Side-chain replacements in a minibinder against a bacterial DUF433 protein

Covering a greasy surface is harder when polar groups are mixed into it, because each one that is buried loses its water and needs a new partner. The site considered here, on a bacterial DUF433 domain-containing protein, posed that problem. Its helices placed nonpolar side chains beside acids and amides, and its loops carried arginines. All structures and binding effects described here came from computation, and none is an experimental finding.

Target sequence: MEQTRTNQADADSNVATKYAYITRQSGVRGGNPIVVGTRIGVHDVIGLLQNGETVDTIVIQSFPGLTRAQVYECLAYYEDNRGEIDLLVARQMSSGETS

Starting binder, a 94-residue minibinder: SLRKAIKRIKAFEFEVLSLTNYYYPEDDEDLEEVSEETKKALRKIKKEAKKKFKEFIKEAKKIPDDDDKALKEVVKEARKAKREFKRRIRKAVQ

Here is the predicted structure of the unmutated complex.
């Protein structure tokens, strides 16, 4: 009983407890991980970094209002959740093709 | 190389789509702060951008992998399109 509940609750608790700035919110970005208080997906930040932007260009130009701490926490989330974020980045990069 | 050119074009598309989704993600149902005129403009820009970057990728795939000059020209044109789409997005949300 507890271990089965723990798998679902751990996923939700992991985001809310482990990350100060990363959450999921019903009705926002399809329930995907976002920076709290925004509609910016973790995968938006990760994809921009992978495409050659820097923390500076993200917080100054791309997403004014994000802090450096929030961007670094997106990186931390990514290290723990690569499969999830890679899929979201791929969906958003897609003109329908995987390279 | 062709692989690098395609990666850059997809990166440009990603940048445009991330900016549109910042203002109007298609999966969000609770966007009272975005006017219907702005939603319509962003939806149109997103659709046009997806189509345009798909066309750039198809154009790049017609170029020999070792013709770096021709590949760089397609990438240069894709970069110009990225800047134009971003400008249109920012104007639409003003």
């Amino acid at each position: 009983m507890e271990q089965t509940r723990t798998n679902q609750a751990d996923a939700d608790s992991n985001v809310a407890t482990k990350y100060a700035y990363i959450t999921r919110q019903s009705g926002v970005r399809g329930g995907n991980p976002i920076v709290v208080g925004t509609r910016i997906g973790v995968h938006d930040v990760i994809g921009l970094l992978q495409n050659g932007e820097t923390v500076d260009t993200i917080v100054i130009q791309s997403f004014p209002g994000l802090t450096r701490a929030q961007v670094y926490e997106c990186l931390a989330y990514y290290e723990d959740n690569r499969g999830e974020i890679d899929l979201l980045v791929a969906r958003q990069m897609s003109s329908g093709e995987t390279s | 190389s062709l692989r690098k050119a395609i990666k850059r074009i997809k990166a440009f598309e990603f940048e445009v789509l991330s900016l549109t989704n910042y203002y109007y993600p298609e999966d969000d149902e609770d966007l009272e702060e975005v006017s219907e005129e702005t939603k319509k403009a962003l939806r149109k820009i997103k659709k046009e951008a997806k189509k345009k970057f798909k066309e750039f990728i198809k154009e790049a795939k017609k170029i020999p992998d070792d013709d770096d000059k021709a590949l760089k020209e397609v990438v240069k044109e894709a970069r110009k399109a990225k800047r134009e789409f971003k400008r249109r997005i920012r104007k639409a949300v003003q």

The binder's first helix lay across the site. Its Phe14 sat among the target's Asp44, Gly47, Leu48, Val89, Gln92 and Met93, while the acidic loop after that helix met the target's Arg29 and Arg39. Each round made replacements in the working design, meaning the best binder up to that point, and was judged against it.

Round 1. With Ser18→Thr/Leu19→Ile/Asp28→Ala, the binder was predicted to bind more weakly. It could no longer be placed reliably on the target, so its new contacts were unknown. Ser18 had hydrogen-bonded to the target's Asp44 and Gln92, Asp28 had formed a salt bridge with target Arg39, and Leu19 had only grazed target Ser62. Disturbing either polar anchor could explain the result. The replacements were dropped.

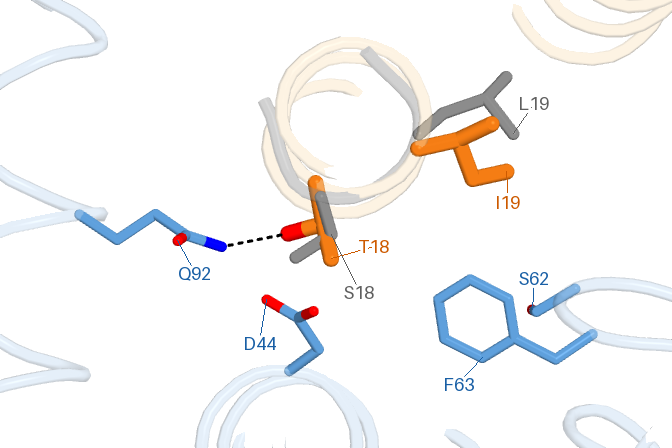
Ser18→Thr and Leu19→Ile near target Asp44, Ser62, Phe63 and Gln92, with old side chains gray, new ones orange and target residues blue. In every panel, a dashed line is a polar contact in that particular model; the text counts only contacts that most of the models share.

Round 2. Lys10→Arg/Ser18→Asp/Lys61→Glu was far inferior by the score and was discarded. Again no dependable binding arrangement emerged. Neither lysine had made much contact, which directed suspicion to position 18. An aspartate there would crowd the serine's place and bring negative charge against the target's Asp44.

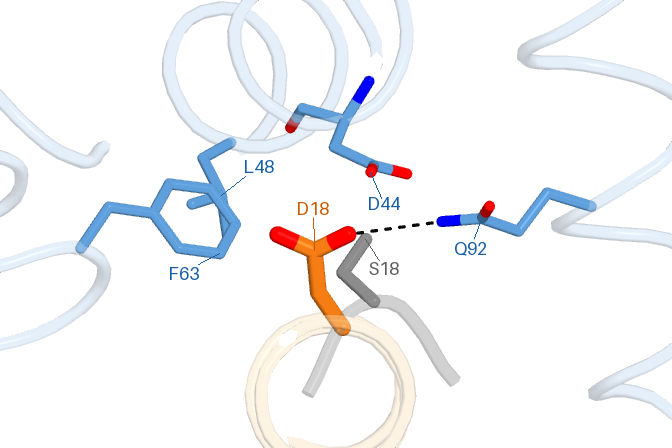
Ser18→Asp with target Asp44, Leu48, Phe63 and Gln92.

Round 3. The single replacement Glu15→Tyr improved the modelled interface and entered the working design. In the first helix, the glutamate had rested on the target's Leu48 with its charge close to target Glu53. Tyrosine lay against both residues, probably relieving the repulsion while offering a broad ring for packing.

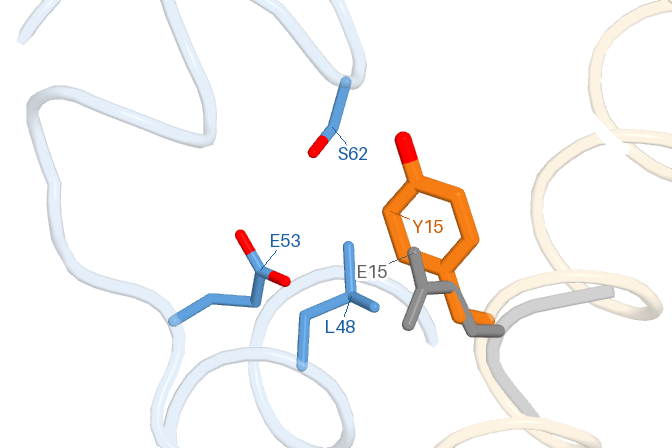
Glu15→Tyr with target Leu48, Glu53 and Ser62.

Round 4. After Pro25→Asp, the binder was predicted to bind more tightly, and the aspartate was kept. The loop proline had leaned on the target's Arg29 and Arg39, whereas aspartate formed a salt bridge with Arg29. Some loop packing disappeared, but the backbones of binder Asn21 and Tyr22 gained hydrogen bonds to Arg39, and Asn21 gained one to target Gln92. Charge pairing and a freer backbone may both have helped.

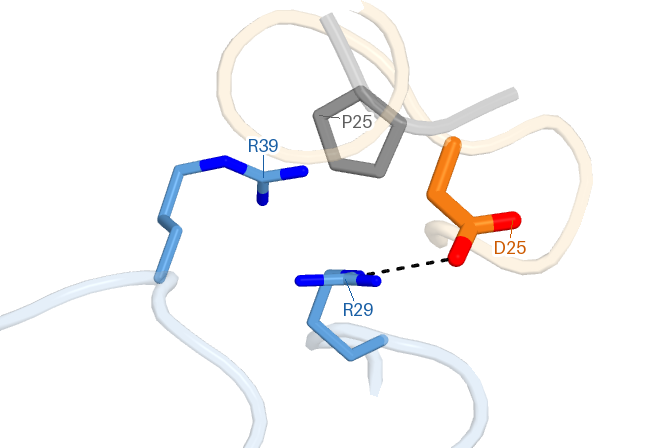
Pro25→Asp with target Arg29 and Arg39.

Round 5. Phe14→Gly/Tyr22→Phe/Lys54→Arg made the modelled interface deteriorate sharply and was rejected. Glycine left the phenylalanine's pocket empty, only brushing the target's Gln92 and Met93. Phe22 still lay against target Ile40 and Phe63, and position 54 remained peripheral. The vacant pocket was the likeliest cause, especially as glycine also tends to destabilize helices.

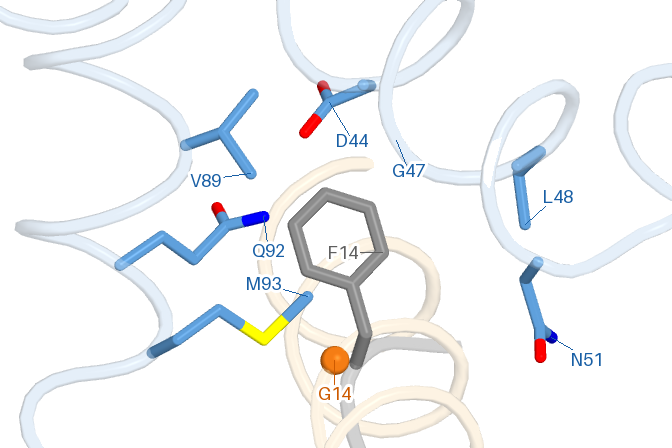
Phe14→Gly with target Asp44, Gly47, Leu48, Val89, Gln92 and Met93.

Round 6. Ala11→Ile/Tyr22→Phe/Lys58→Glu gave a much inferior design by the score, so the working design stood. Ile11 still met the target's Asn51, and position 58 stayed clear of the target. Phe22 kept target Ile40 and Phe63 but lost Arg39, while binder Asn21 lost its hydrogen bonds to target Arg39 and Gln92. The end of the helix may have shifted, although the responsible replacement could not be identified.

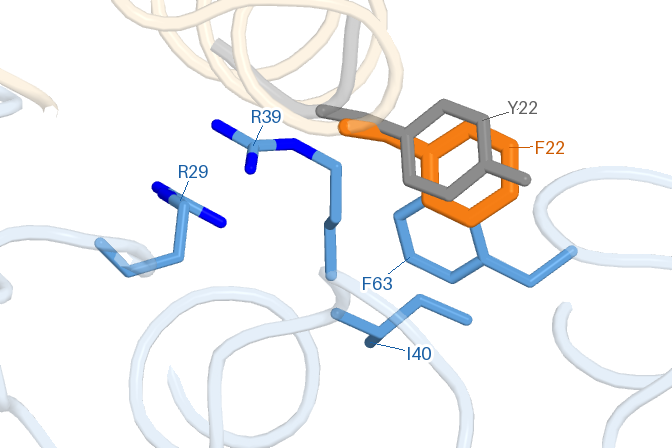
Tyr22→Phe with target Arg29, Arg39, Ile40 and Phe63.

Round 7. For Glu13→Val/Phe14→Asn/Asn21→Tyr, the prediction was weaker binding, and none was retained. Asn14 touched only the target's Gly47, leaving most of the pocket unused. Val13 scarcely reached target Met93, and Tyr21 rested on target Gln92 without the former hydrogen bond. Each change thinned the contacts along the first helix, so the cost may have been shared.

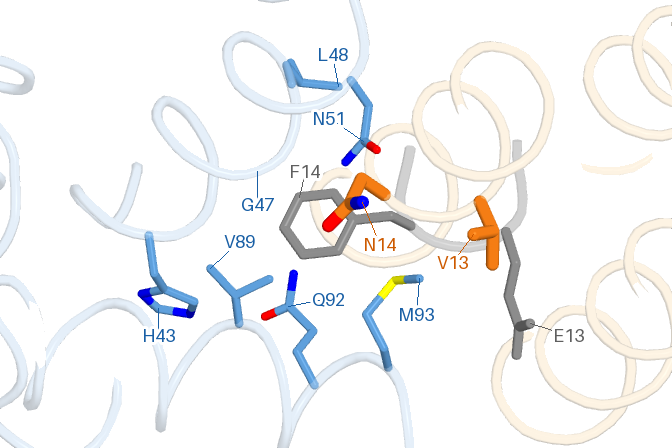
Phe14→Asn and Glu13→Val with target Gly47, Leu48, Val89, Gln92 and Met93.

Round 8. The modelled interface deteriorated greatly with Tyr15→Ser/Lys50→Leu, and the pair was set aside. Tyr15 had by then been lying against the target's Leu48 and Ser62, but serine made only glancing contacts. In the second helix, Leu50 touched target Gly96 and could not reproduce the lysine's hydrogen bond to target Ser95. Either loss could have mattered.

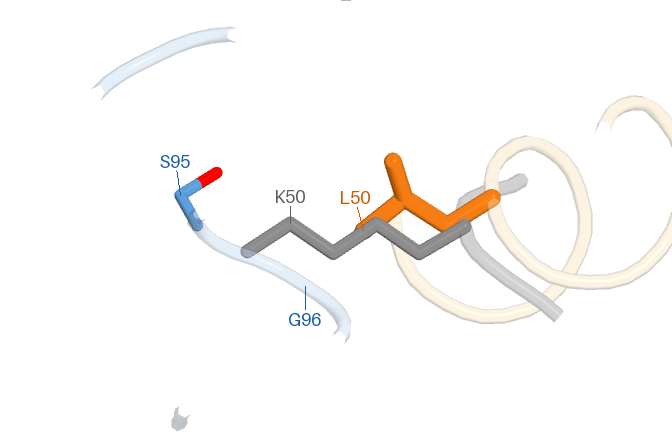
Lys50→Leu with target Ser95 and Gly96.

Round 9. Ala11→Thr/Glu13→Met/Lys50→Glu was predicted to bind far more weakly and was not adopted. Thr11 added a hydrogen bond to the backbone of target Asn51, and Met13 maintained contact with target Met93. However, Glu50 lost the bond to target Ser95, and binder residues 21 and 22 lost their bonds to target Arg39 and, for Asn21, Gln92. One new hydrogen bond was evidently no guarantee of a better interface.

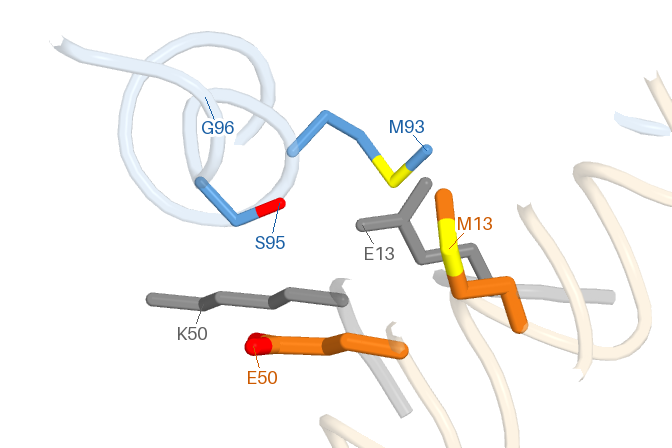
Lys50→Glu and Glu13→Met with target Met93, Ser95 and Gly96.

Round 10. Tyr15→Glu/Lys54→Ile proved inferior by the score and was dropped. Glutamate still touched the target's Leu48 but restored the like-charge encounter with target Glu53. Position 54 was marginal with either side chain. Reversing the change from round 3 therefore seemed the main cause.

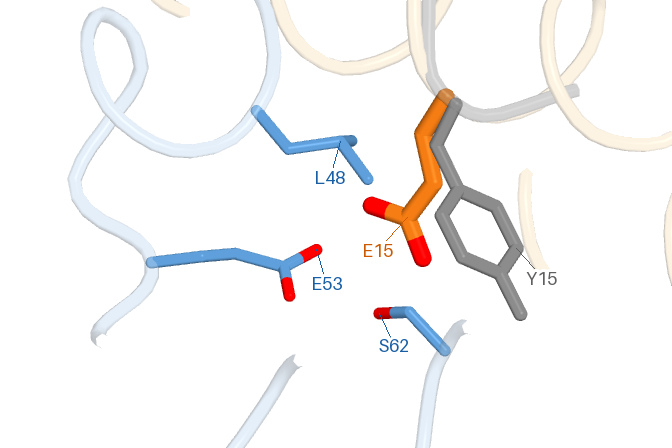
Tyr15→Glu with target Leu48, Glu53 and Ser62.

Round 11. Asn21→Ile alone caused a large deterioration in the modelled interface, so asparagine stayed. Isoleucine settled against the target's Arg29 and made neither earlier hydrogen bond, to Gln92 or Arg39. Binder Glu13, Leu17 and Tyr22 also lost contacts. This spread suggested that the small amide helped seat the whole helix, a role a nonpolar side chain could not fill.

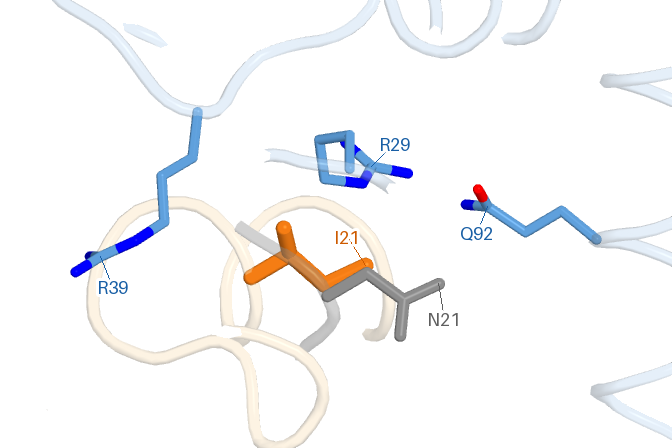
Asn21→Ile with target Arg29, Arg39 and Gln92.

Round 12. Glu13→Ser was predicted to weaken binding and was rejected. Glutamate had lain against the target's Met93, whereas serine made no lasting contact. New contacts from binder Lys54 to target Gly96 and Glu97 did not compensate. Length probably mattered here, since even a charged side chain can pack through its methylene groups.

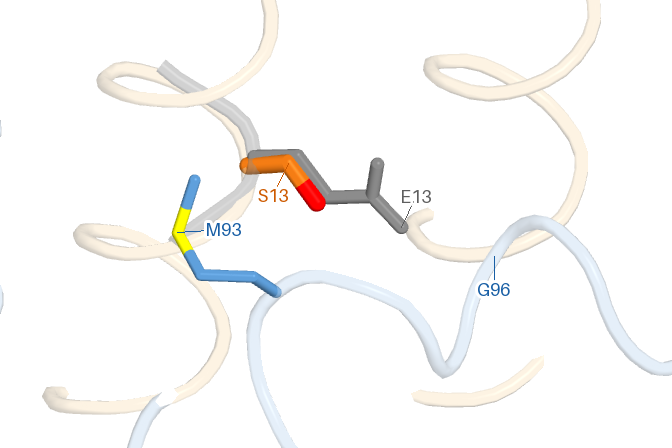
Glu13→Ser with target Met93 and Gly96.

Round 13. By the score, Tyr15→Leu was inferior, and tyrosine remained. Leucine preserved contact with the target's Leu48 but lost target Ser62. Being nonpolar was apparently not enough at this position, and tyrosine's longer, flatter shape may have fitted better.

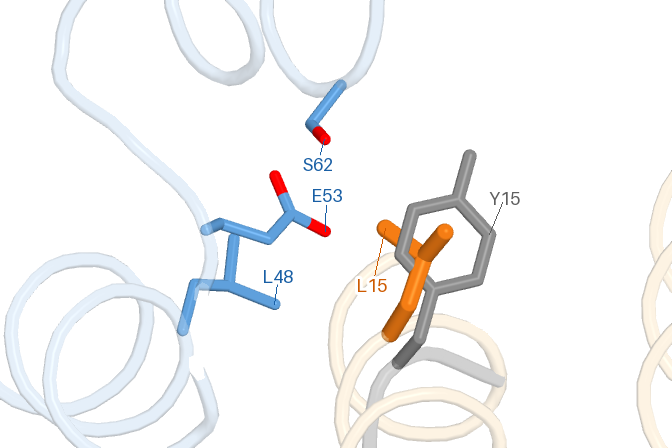
Tyr15→Leu with target Leu48, Glu53 and Ser62.

Round 14. Combining Tyr15→Leu/Glu29→Ser/Leu31→Trp led to much weaker predicted binding, and the set was discarded. This time Leu15 reached the target's Leu48, Ser62 and Phe63, so reach alone could not explain tyrosine's advantage. In the binder's loop, Ser29 kept a backbone hydrogen bond to target Gly27, but Trp31 lost the leucine's contact with target Arg39. Binder Tyr22 also left target Phe63. These changes did not clearly account for so large a decline.

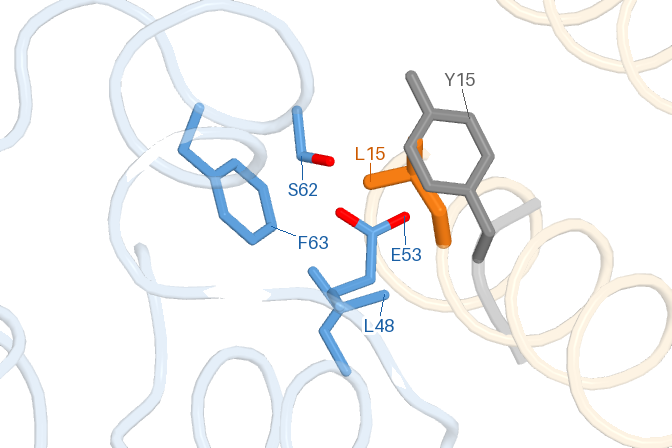
Tyr15→Leu with target Leu48, Glu53, Ser62 and Phe63.

Round 15. With Leu17→Ile/Tyr22→Val, the modelled interface improved, and both were carried forward. Ile17 met the target's Gln92 as leucine had. Val22 retained the backbone hydrogen bond to target Arg39 and the packing against Arg39, Ile40 and Phe63, so an aromatic ring was unnecessary there. The only other change was the loss of binder Asn21's bond to Arg39, leaving the gain unexplained by the contacts.

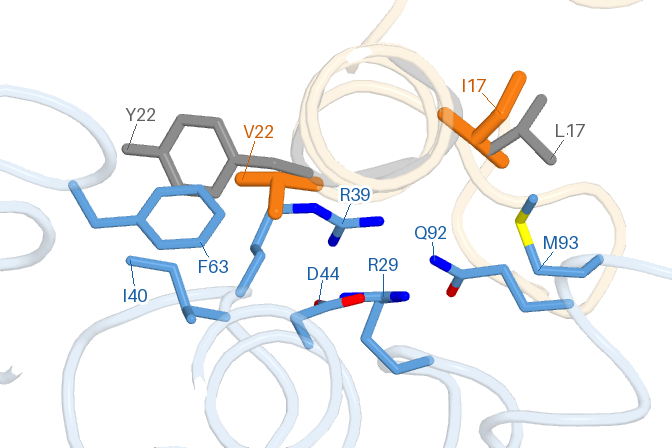
Tyr22→Val and Leu17→Ile with target Arg39, Ile40, Phe63 and Gln92.

Round 16. Lys10→Arg/Phe14→His/Leu31→Asp was superior by the score and became the working design. His14 stayed against the target's Gly47, Leu48 and Met93 and added hydrogen bonds to the backbone of target His43 and Asp44. Arg10 only skimmed the target, and Asp31 made no lasting contact. Binder Ile17 and Asp28 gained packing while Tyr15 and Val22 lost some. A ring that could both fill the pocket and hydrogen-bond plausibly explained the gain, although histidine was never tested alone.

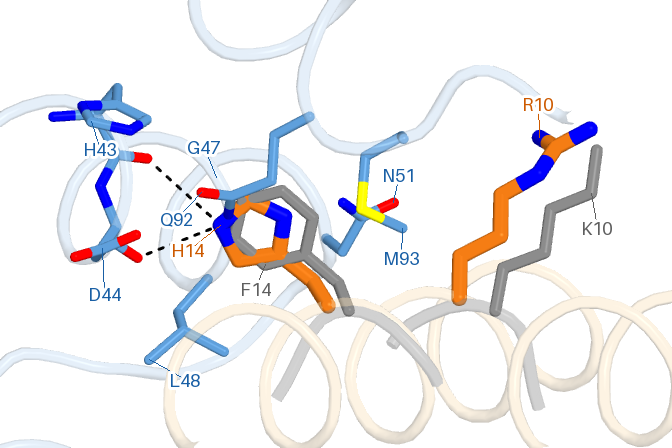
Phe14→His and Lys10→Arg with target His43, Asp44, Gly47, Leu48, Asn51 and Met93.

Round 17. Ser18→Lys/Asp27→Arg/Lys47→Ser was predicted to bind far more weakly and was rejected. The binder had no trustworthy placement on the target. Although lysine might seem a natural partner for target Asp44, it was probably too large for the serine's place. Asp27 and Lys47 had contributed little contact, but Arg27 also put positive charge into the loop facing the target's arginines.

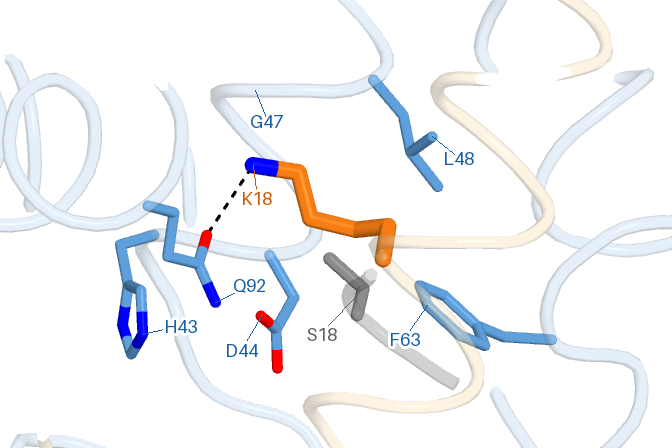
Ser18→Lys with target His43, Asp44, Gly47, Leu48, Phe63 and Gln92.

The best design overall came from round 16 and carried Lys10→Arg/Phe14→His/Glu15→Tyr/Leu17→Ile/Tyr22→Val/Pro25→Asp/Leu31→Asp. It was far superior to the starting binder by the score, and its interface was predicted with confidence.

Final binder: SLRKAIKRIRAFEHYVISLTNVYYDEDDEDDEEVSEETKKALRKIKKEAKKKFKEFIKEAKKIPDDDDKALKEVVKEARKAKREFKRRIRKAVQ

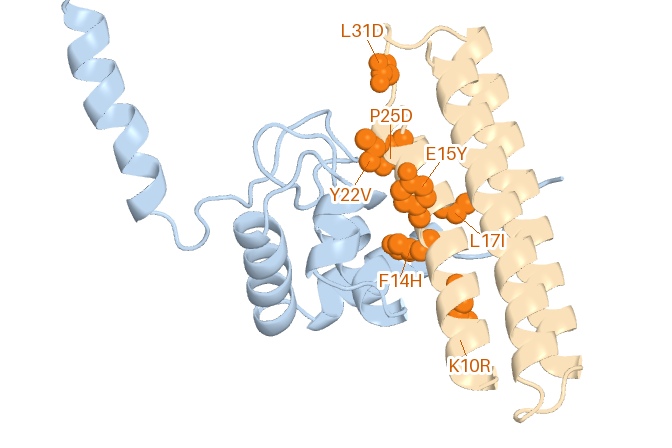
The whole final complex, with the target pale blue, the binder pale orange and side chains that differ from the start as orange spheres.

For this target, the predictions favored an interface carried by the binder's first helix and the loop after it. Position 14 did best with a ring in the pocket by target Gly47, Leu48 and Met93, with histidine also able to bond to the target's backbone. Serine at 18 paired with target Asp44 and Gln92, and asparagine at 21 with Gln92. Tyrosine was preferred at 15, as was a side chain at 13 long enough to reach target Met93. Compact nonpolar residues were accommodated at 17 and 22. Aspartates at 25 and 28 complemented target Arg29 and Arg39, while Lys50 in the second helix supplied hydrogen bonds near the target's C-terminus.

The predictions argued against a nonpolar residue at 21, serine at 13, and leucine at 15 or an acid there beside target Glu53. They also disfavored designs that emptied the pocket at 14, enlarged Ser18 or replaced Lys50, although those changes were only tested alongside others.